# A minibinder against pyruvate ferredoxin oxidoreductase

The target was pyruvate ferredoxin oxidoreductase from Alphaproteobacteria.

Target sequence: MAAKKAQDNKSPEEFEIRLSGSGGQGLQLSAKIFARAFSDEGKFVAQSQSYEPTSRGGLSRSDLVVGQGEPDYPLATKVDFMLILDQLAVKKKDTAIGDGALVIIDTRLVTDPPKGNFRVLALPLSDTAIGLGNPRVANIVALGAMVGEGNLCSLKVMETAIRQCVPKKFTDLNIAAFQEGLKLVSEKST

Starting binder: MLDDIEDFPGVLTIEYTVKGVTSSVTLYKDEETKKWEYNSSDADNPSPTVMRWVEKFLEEVKKR

Co-folded model of the target and the binder:
Amino acid sequence: MAAKKAQDNKSPEEFEIRLSGSGGQGLQLSAKIFARAFSDEGKFVAQSQSYEPTSRGGLSRSDLVVGQGEPDYPLATKVDFMLILDQLAVKKKDTAIGDGALVIIDTRLVTDPPKGNFRVLALPLSDTAIGLGNPRVANIVALGAMVGEGNLCSLKVMETAIRQCVPKKFTDLNIAAFQEGLKLVSEKST
Amino acid sequence: MLDDIEDFPGVLTIEYTVKGVTSSVTLYKDEETKKWEYNSSDADNPSPTVMRWVEKFLEEVKKR
Repeated sequence: MAAKKAQDNKSPEEFEIRLSGSGGQGLQLSAKIFARAFSDEGKFVAQSQSYEPTSRGGLSRSDLVVGQGEPDYPLATKVDFMLILDQLAVKKKDTAIGDGALVIIDTRLVTDPPKGNFRVLALPLSDTAIGLGNPRVANIVALGAMVGEGNLCSLKVMETAIRQCVPKKFTDLNIAAFQEGLKLVSEKST
Repeated sequence: MLDDIEDFPGVLTIEYTVKGVTSSVTLYKDEETKKWEYNSSDADNPSPTVMRWVEKFLEEVKKR
């Protein structure tokens, strides 16, 4: 973290996150991991999880509203950090995305990203997971990318949250996926 | 968020975690009336905070 360079590399204090995609992509798990990490750092976390109970993987959405005190509402209204893991979750005109938000999309599964006054970062999240031997950890690769690019919490706290929330037999794979996600955004330089 | 409530999936779980204690409520959209409801069998003795959020959500969907 290069705090001396910009003085704005400090982790944000209050923000809204939306994790979106389709059912079966593990977005509820990613939200649980985030909530654990932010809570361990002393923040207050309101969550909402919405889904269709379907075998076809309908819309899946998890919101986190994170604050220094009790949040007002658990549904994001001006998202600061957004993940989109499936084209199904893309809205042509998405008024919930805040101006200047960071929107991370999967290059393989999101071919027509949303447009607006925000930054879209297209990353090979699912391809990276496939390269690790399990496409189902794209949600954790995404966690790494979001934490790394957004400076959302300490890396150590996030690793601890992952270990506590994922099944024990998949811990090494999920930690590797997180670390690969961090690498995807640490290689960017200006 | 509420701009897309009509496309919202039929299940919503609201959670609040503070110091390792989680309070939650699950709401369902009734297929016939299209109104959002919850019942006590789906609530885990939710905190006043969670219930205030549930009330706010129900108020917002009534405006539609």

Every structure and binding outcome here was computed, and none was measured.

## The strand and its flanking loops

The first step combined p.Met1Arg and p.Val18Tyr. Binder Met1 had grazed target Thr77, and Val18 had rested on target Phe44. The pair was predicted to be deleterious. Arg1 and Tyr18 merely repeated those contacts, which did not explain the decline.

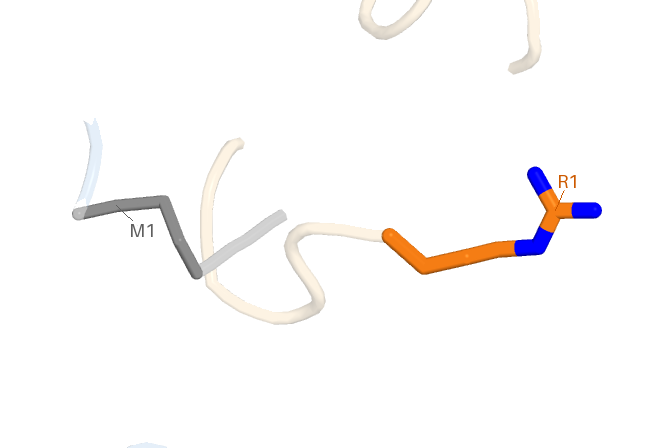
The p.Met1Arg site, old binder overlaid on the new pose, with the old side chain gray and the new one orange; target residues, blue in other close-ups, are too distant to appear. Only one of the repeated predictions is pictured each time, with dashes for its possible hydrogen bonds; the text counts only contacts that most of the models share.

Next came p.Leu12Thr and p.Tyr16Lys in the binder strand. Leu12 had brushed target Gln49 and its neighbors, while Tyr16 had packed against Phe44, Val45 and Glu70. By the score, this was inferior to the starting design. Thr12 hydrogen-bonded to target Ser50 and Lys16 formed a salt bridge with Glu70, but these exposed polar contacts may not have repaid the lost aromatic packing.

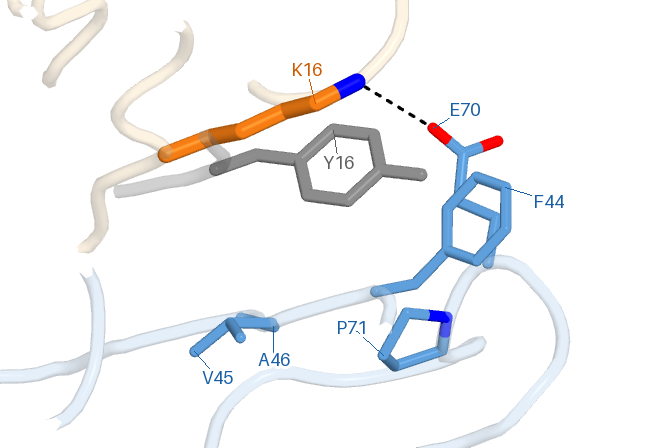
The p.Tyr16Lys replacement beside target Phe44, Val45 and Glu70.

## The helix and the neighboring strand

The third step made p.Asp3Glu, p.Phe8His, p.Pro9Glu and p.Trp53Ser. Asp3 had barely reached the target, Phe8 had touched its Ser50, and Pro9 had covered Ser50 to Glu52 and Leu59. Trp53, on the binder helix, had packed against target Ala46 and Pro71 to Pro74, also hydrogen-bonding to the backbone there. The set was predicted to be strongly deleterious, and no reliable pose emerged. Losing the broad indole ring was a plausible cause, though it was not tested alone.

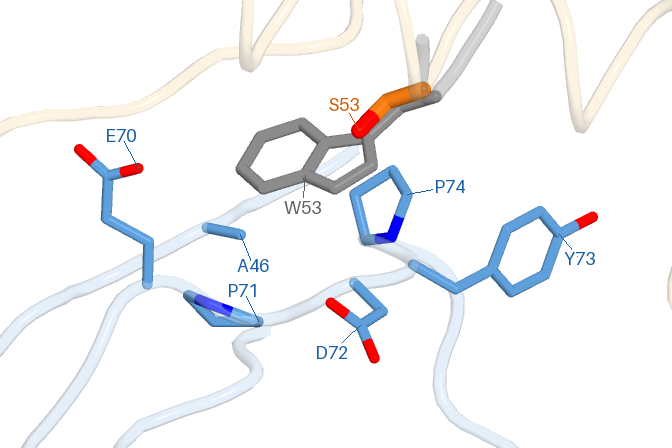
The p.Trp53Ser replacement against target Ala46 and Glu70 to Pro74.

Trp53 changed again in a step comprising p.Asp7Trp, p.Glu15Ser, p.Trp53Ile and p.Lys56Trp. Asp7 had skimmed target Lys91, Glu15 had paired with the Gln47 backbone and hydrogen-bonded to Gln49, and Lys56 had leaned on Tyr73. The result was far inferior by the score, with no trustworthy placement. Isoleucine is hydrophobic but lacks tryptophan's flat face and hydrogen-bond donor, which may have contributed.

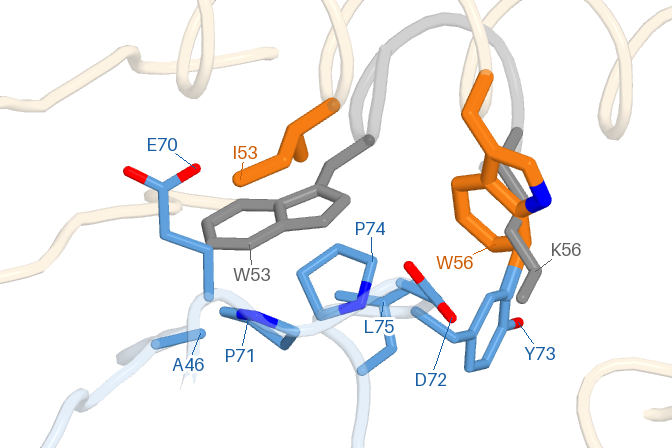
The p.Trp53Ile and p.Lys56Trp replacements near target Ala46 and Glu70 to Leu75.

The following step joined p.Thr13Leu with p.Lys56Arg. Thr13 had paired backbone to backbone with target Gln49, and Lys56 had lain against Tyr73. This was predicted to be beneficial and became the working design. Leu13 kept the pairing and added side-chain packing on Gln49, while Arg56 stayed on Tyr73. Either the extra buried surface or arginine's flat guanidinium meeting the ring could have helped.

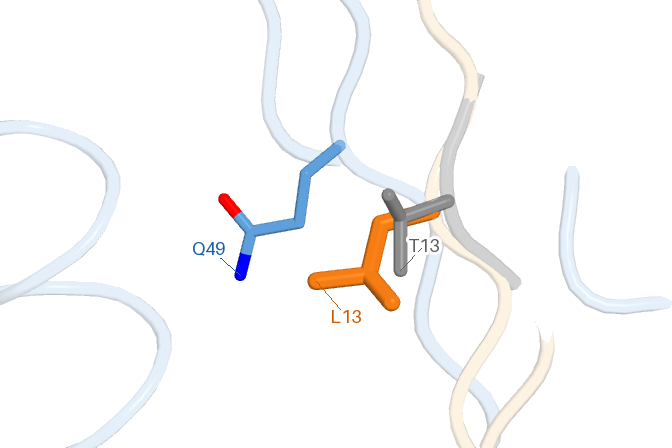
The p.Thr13Leu replacement next to target Gln49.

## Along the paired strands

Onto that design went p.Val11Lys, p.Ile14Gly, p.Glu15Asp and p.Arg56His. Val11 had paired with target Tyr51 and packed on it and Pro53. Ile14 had touched Pro74, Glu15 had held Gln47 and Gln49, and Arg56 had met Tyr73. The score placed this variant far below the working design, and its pose was uncertain. Glycine and aspartate are poor strand formers, so the binder's pairing edge may have been destabilized.

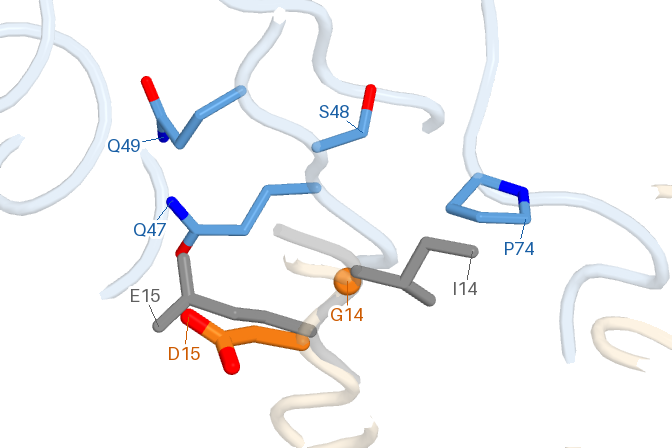
The p.Glu15Asp and p.Ile14Gly replacements opposite target Gln47 to Gln49 and Pro74.

Another step brought together p.Phe8Ile, p.Glu15Asp, p.Thr49Ser and p.Arg52Tyr. In the working design, Phe8 had packed on target Leu75, Glu15 had bonded to Gln47 and Gln49, and both Thr49 and Arg52 had engaged Glu70. The prediction was deleterious. Ile8 barely touched the target, and the shorter Asp15 no longer reached Gln49. Ser49 kept a hydrogen bond to Glu70, but Tyr52 gave up the salt bridge. Binder Thr17 also lost its pairing with target Val45, so the cost was possibly spread across the interface.

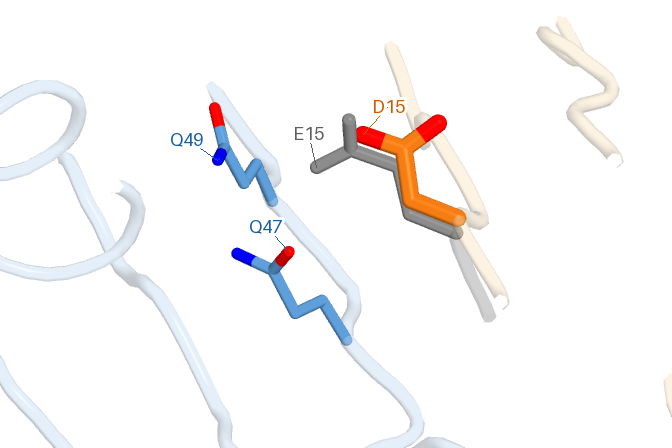
The p.Glu15Asp replacement facing target Gln47 and Gln49.

The same p.Glu15Asp was then tried with p.Pro9Met, p.Thr17Ile and p.Arg56Tyr. Pro9 had covered target Ser50 to Glu52 and Leu59, Thr17 had paired with Val45, and Arg56 had rested on Tyr73. This too was inferior by the score. Ile17 added packing on Val45 and Tyr56 stayed on Tyr73, but Met9 retained only Ser50. Asp15 again missed Gln49, and Leu13 stopped packing there. Aspartate thus looked poorly suited to position 15, although it never appeared alone.

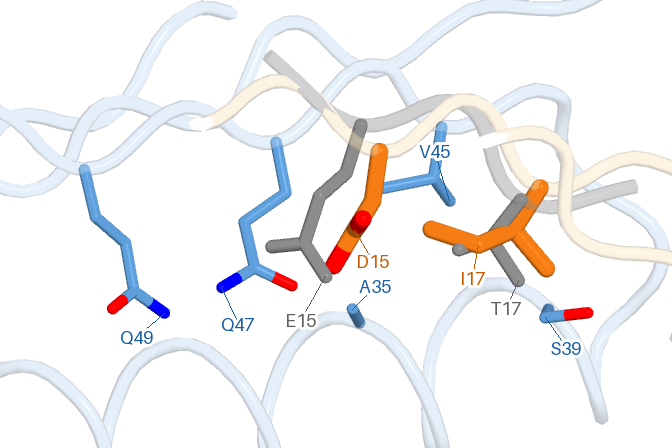
The p.Thr17Ile and p.Glu15Asp replacements along target Val45, Gln47 and Gln49.

## The N-terminal loop and the ends of the strand

The ninth step made p.Asp4Asn and p.Phe57Met. Asp4 had formed salt bridges with target Arg61 and Lys91, while Phe57 had packed on Leu75 and made a backbone hydrogen bond with Tyr73. Together the replacements were predicted to be deleterious. Met57 spread over Tyr73 to Leu75 without that bond, and Asn4 found no stable partner. Removing a negative charge from beside this basic patch was a likely cost.

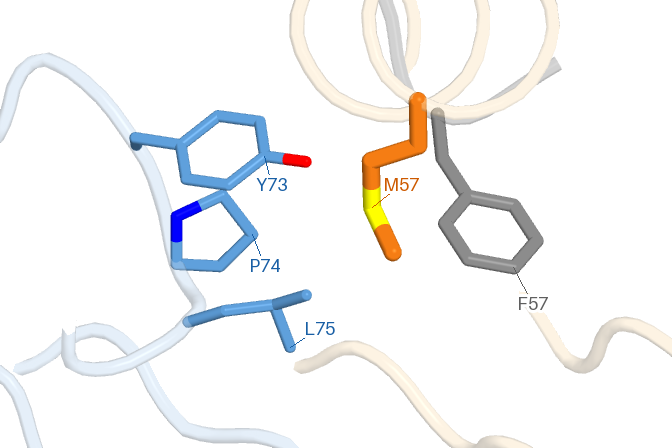
The p.Phe57Met replacement against target Tyr73, Pro74 and Leu75.

Then came p.Tyr16Val and p.Val18Pro. Tyr16 had lain across target Phe44, Val45, Glu70 and Pro71, and Val18 had touched Phe44. The variant was superior by the score and was carried forward.

The pose shifted. Val16 now made the backbone pairing with Val45 previously made by Thr17, suggesting that the strand had slid by one residue. Val16 also packed on target Ala35 and Val45, Pro18 covered Gly42 to Phe44, and Phe8 settled on Ser50, Leu59 and Arg61. A compact, strand-favoring valine and a rigid proline may have suited this new register together.

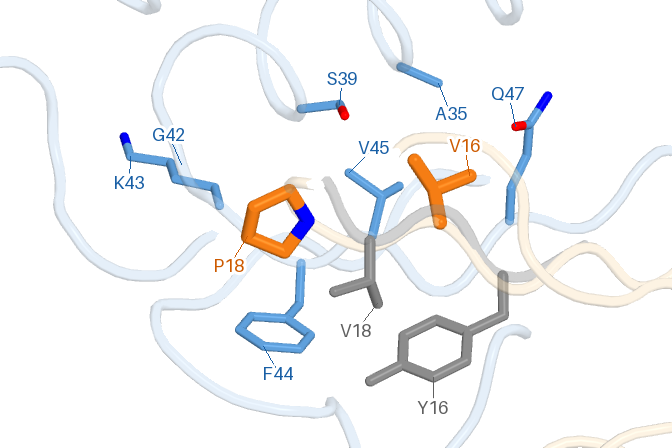
The p.Tyr16Val and p.Val18Pro replacements near target Ala35 and Gly42 to Val45.

The next step combined p.Met1Asn, p.Asp7Lys, p.Pro9Gly and p.Val11Ile. Met1 had packed on target Thr77, Asp7 had lacked a steady partner, Pro9 had touched Glu52 and Pro53, and Val11 had grazed Ser48 to Ser50. Predicted to be beneficial, the set became the working design. Gly9 formed a backbone hydrogen bond with Tyr51, perhaps helped by the flexibility and amide hydrogen that proline lacks. Ile11 packed on Ser50, while Asn1 and Lys7 made only glancing contact. No single replacement could be credited.

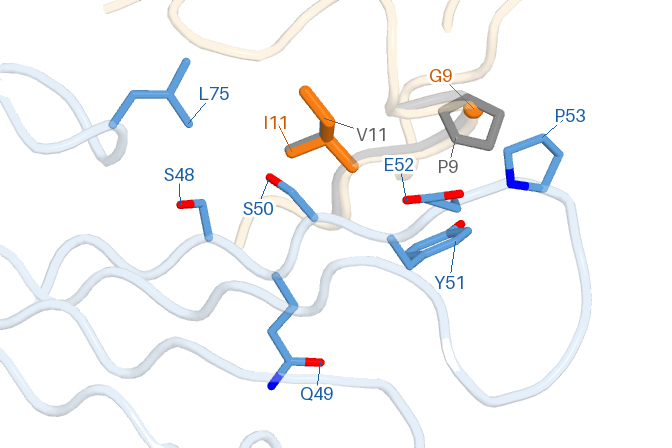
The p.Val11Ile and p.Pro9Gly replacements alongside target Ser48 to Pro53.

After that, p.Phe8Ile was paired with p.Gly10Arg. Phe8 had packed on target Ser50, Tyr51, Leu59 and Arg61, and Gly10 had bonded to the Tyr51 backbone. The predicted effect was neutral, so the working design stayed. Ile8 kept only Ser50 and Leu59, whereas Arg10 preserved the backbone bond and added packing on Tyr51. The loss and gain may have cancelled.

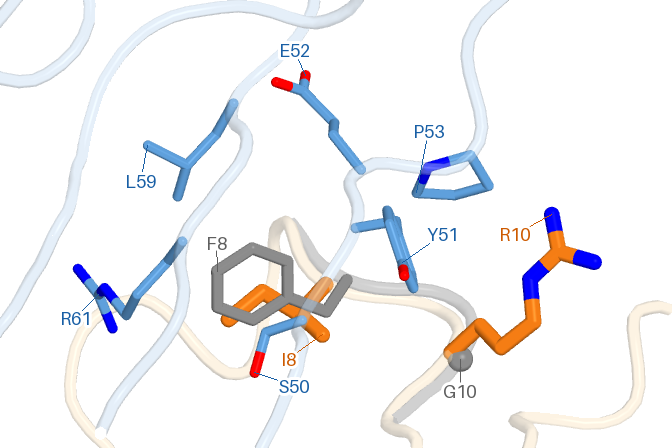
The p.Phe8Ile and p.Gly10Arg replacements near target Ser50, Tyr51, Leu59 and Arg61.

The loop then received p.Asp3Pro and p.Ile5Val. Asp3 had formed salt bridges with target Arg18, Arg61 and Lys91 while sitting close to the like-charged Asp94. Ile5 had made no lasting contact. The score was about level, and the pair was not kept. Neither new residue held the target. Relief from Asp94 may have offset the lost bridges, or they may have added little with binder Asp4 beside them.

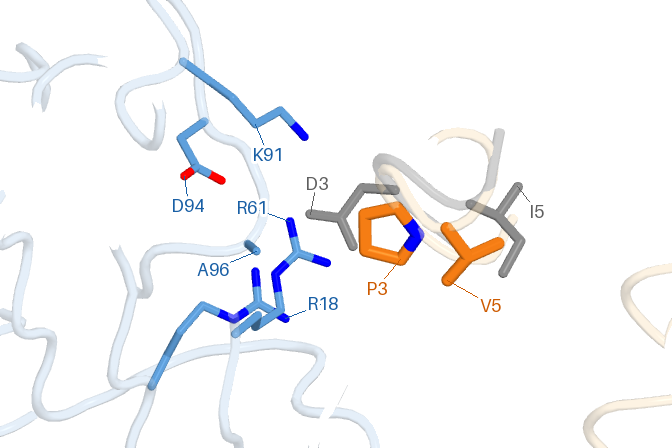
The p.Asp3Pro and p.Ile5Val replacements near target Arg18, Arg61, Lys91 and Asp94.

## The loop beside target Phe44

A further step made p.Lys7Leu, p.Pro18Arg, p.Gly20Gln and p.Arg56Lys. Lys7 had brushed target Glu52, Pro53 and Leu59, and Pro18 had covered Gly42 to Phe44. The Gly20 backbone had bonded to Ser39, and Arg56 had packed on Tyr73. The combination was predicted to be strongly deleterious and yielded no dependable pose. Proline and glycine often shape turns, so replacing both may have disrupted this loop.

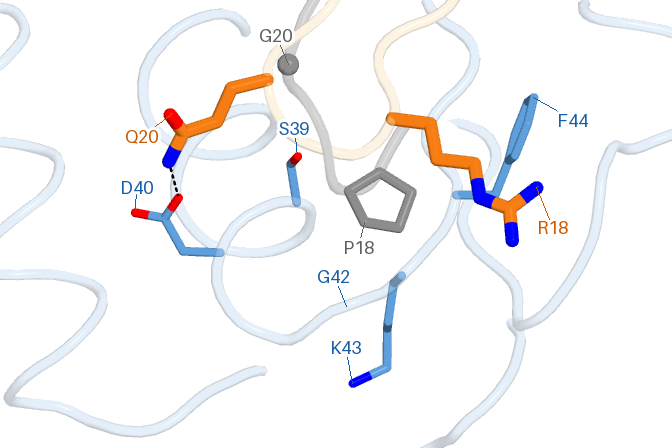
The p.Pro18Arg and p.Gly20Gln replacements near target Ser39 and Gly42 to Phe44.

Position 18 changed again when p.Ile14Lys accompanied p.Pro18Val. Ile14 had paired with and packed on target Gln47, while Pro18 had spanned Gly42 to Phe44. By the score, the variant was inferior. Lys14 kept the Gln47 contacts, but Val18 reached only Gly42, and binder Thr17 and Gly20 lost their backbone bonds to target Ser39. That pointed to proline holding the loop in shape, without clearing Lys14.

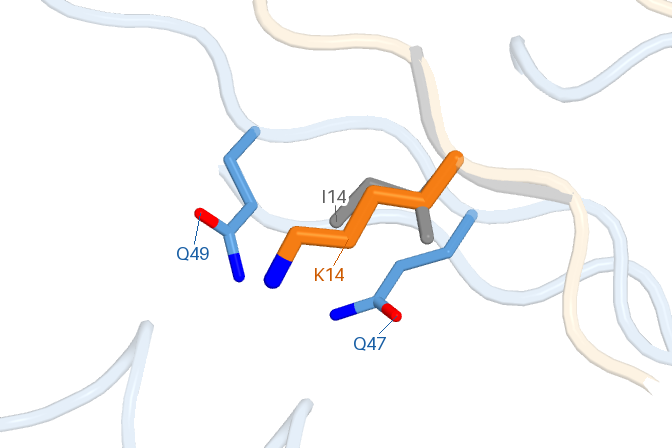
The p.Ile14Lys replacement beside target Gln47 and Gln49.

## What the target wants from a binder

The best design carried p.Met1Asn, p.Asp7Lys, p.Pro9Gly, p.Val11Ile, p.Thr13Leu, p.Tyr16Val, p.Val18Pro and p.Lys56Arg. It was far superior to the start by the score, with a confidently predicted interface.

Final binder: NLDDIEKFGGILLIEVTPKGVTSSVTLYKDEETKKWEYNSSDADNPSPTVMRWVERFLEEVKKR

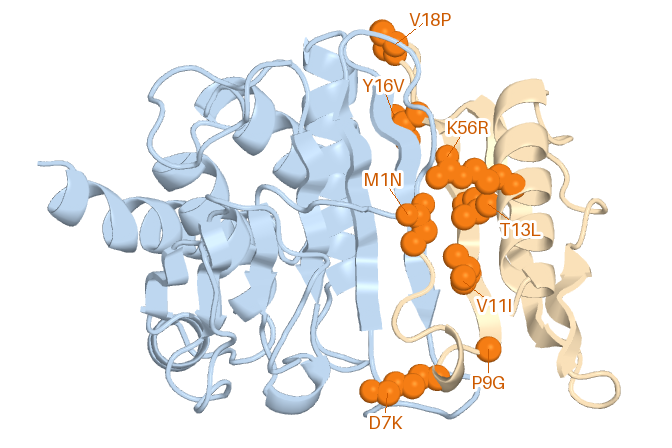
The final complex, with the target pale blue, the binder pale orange and side chains differing from the start as orange spheres.

The predictions favored a binder strand pairing with target Val45, Gln47, Gln49 and Tyr51, through binder Val16, Ile14, Leu12 and Gly9 with Gly10. Aliphatic side chains suited positions 11 to 14 and 16. Beyond the strand, they favored Pro18 against target Gly42 to Phe44, with Thr17 and Gly20 bonding to Ser39.

On the helix, the favored design kept Trp53 over target Ala46 and Asp72 to Pro74, Arg56 on Tyr73, Phe57 on Leu75 and Thr49 at Glu70. In the N-terminal loop, it kept an acidic residue at position 4 facing target Arg61 and Lys91, and a hydrophobic one at position 8 on Ser50 and Leu59. Asp3 appeared dispensable.

The predictions disfavored variants that shrank Trp53, neutralized Asp4, removed Pro18, or put lysine, aspartate or glycine into the middle of the strand. Each of those changes came with other replacements, so their individual costs remained inferences.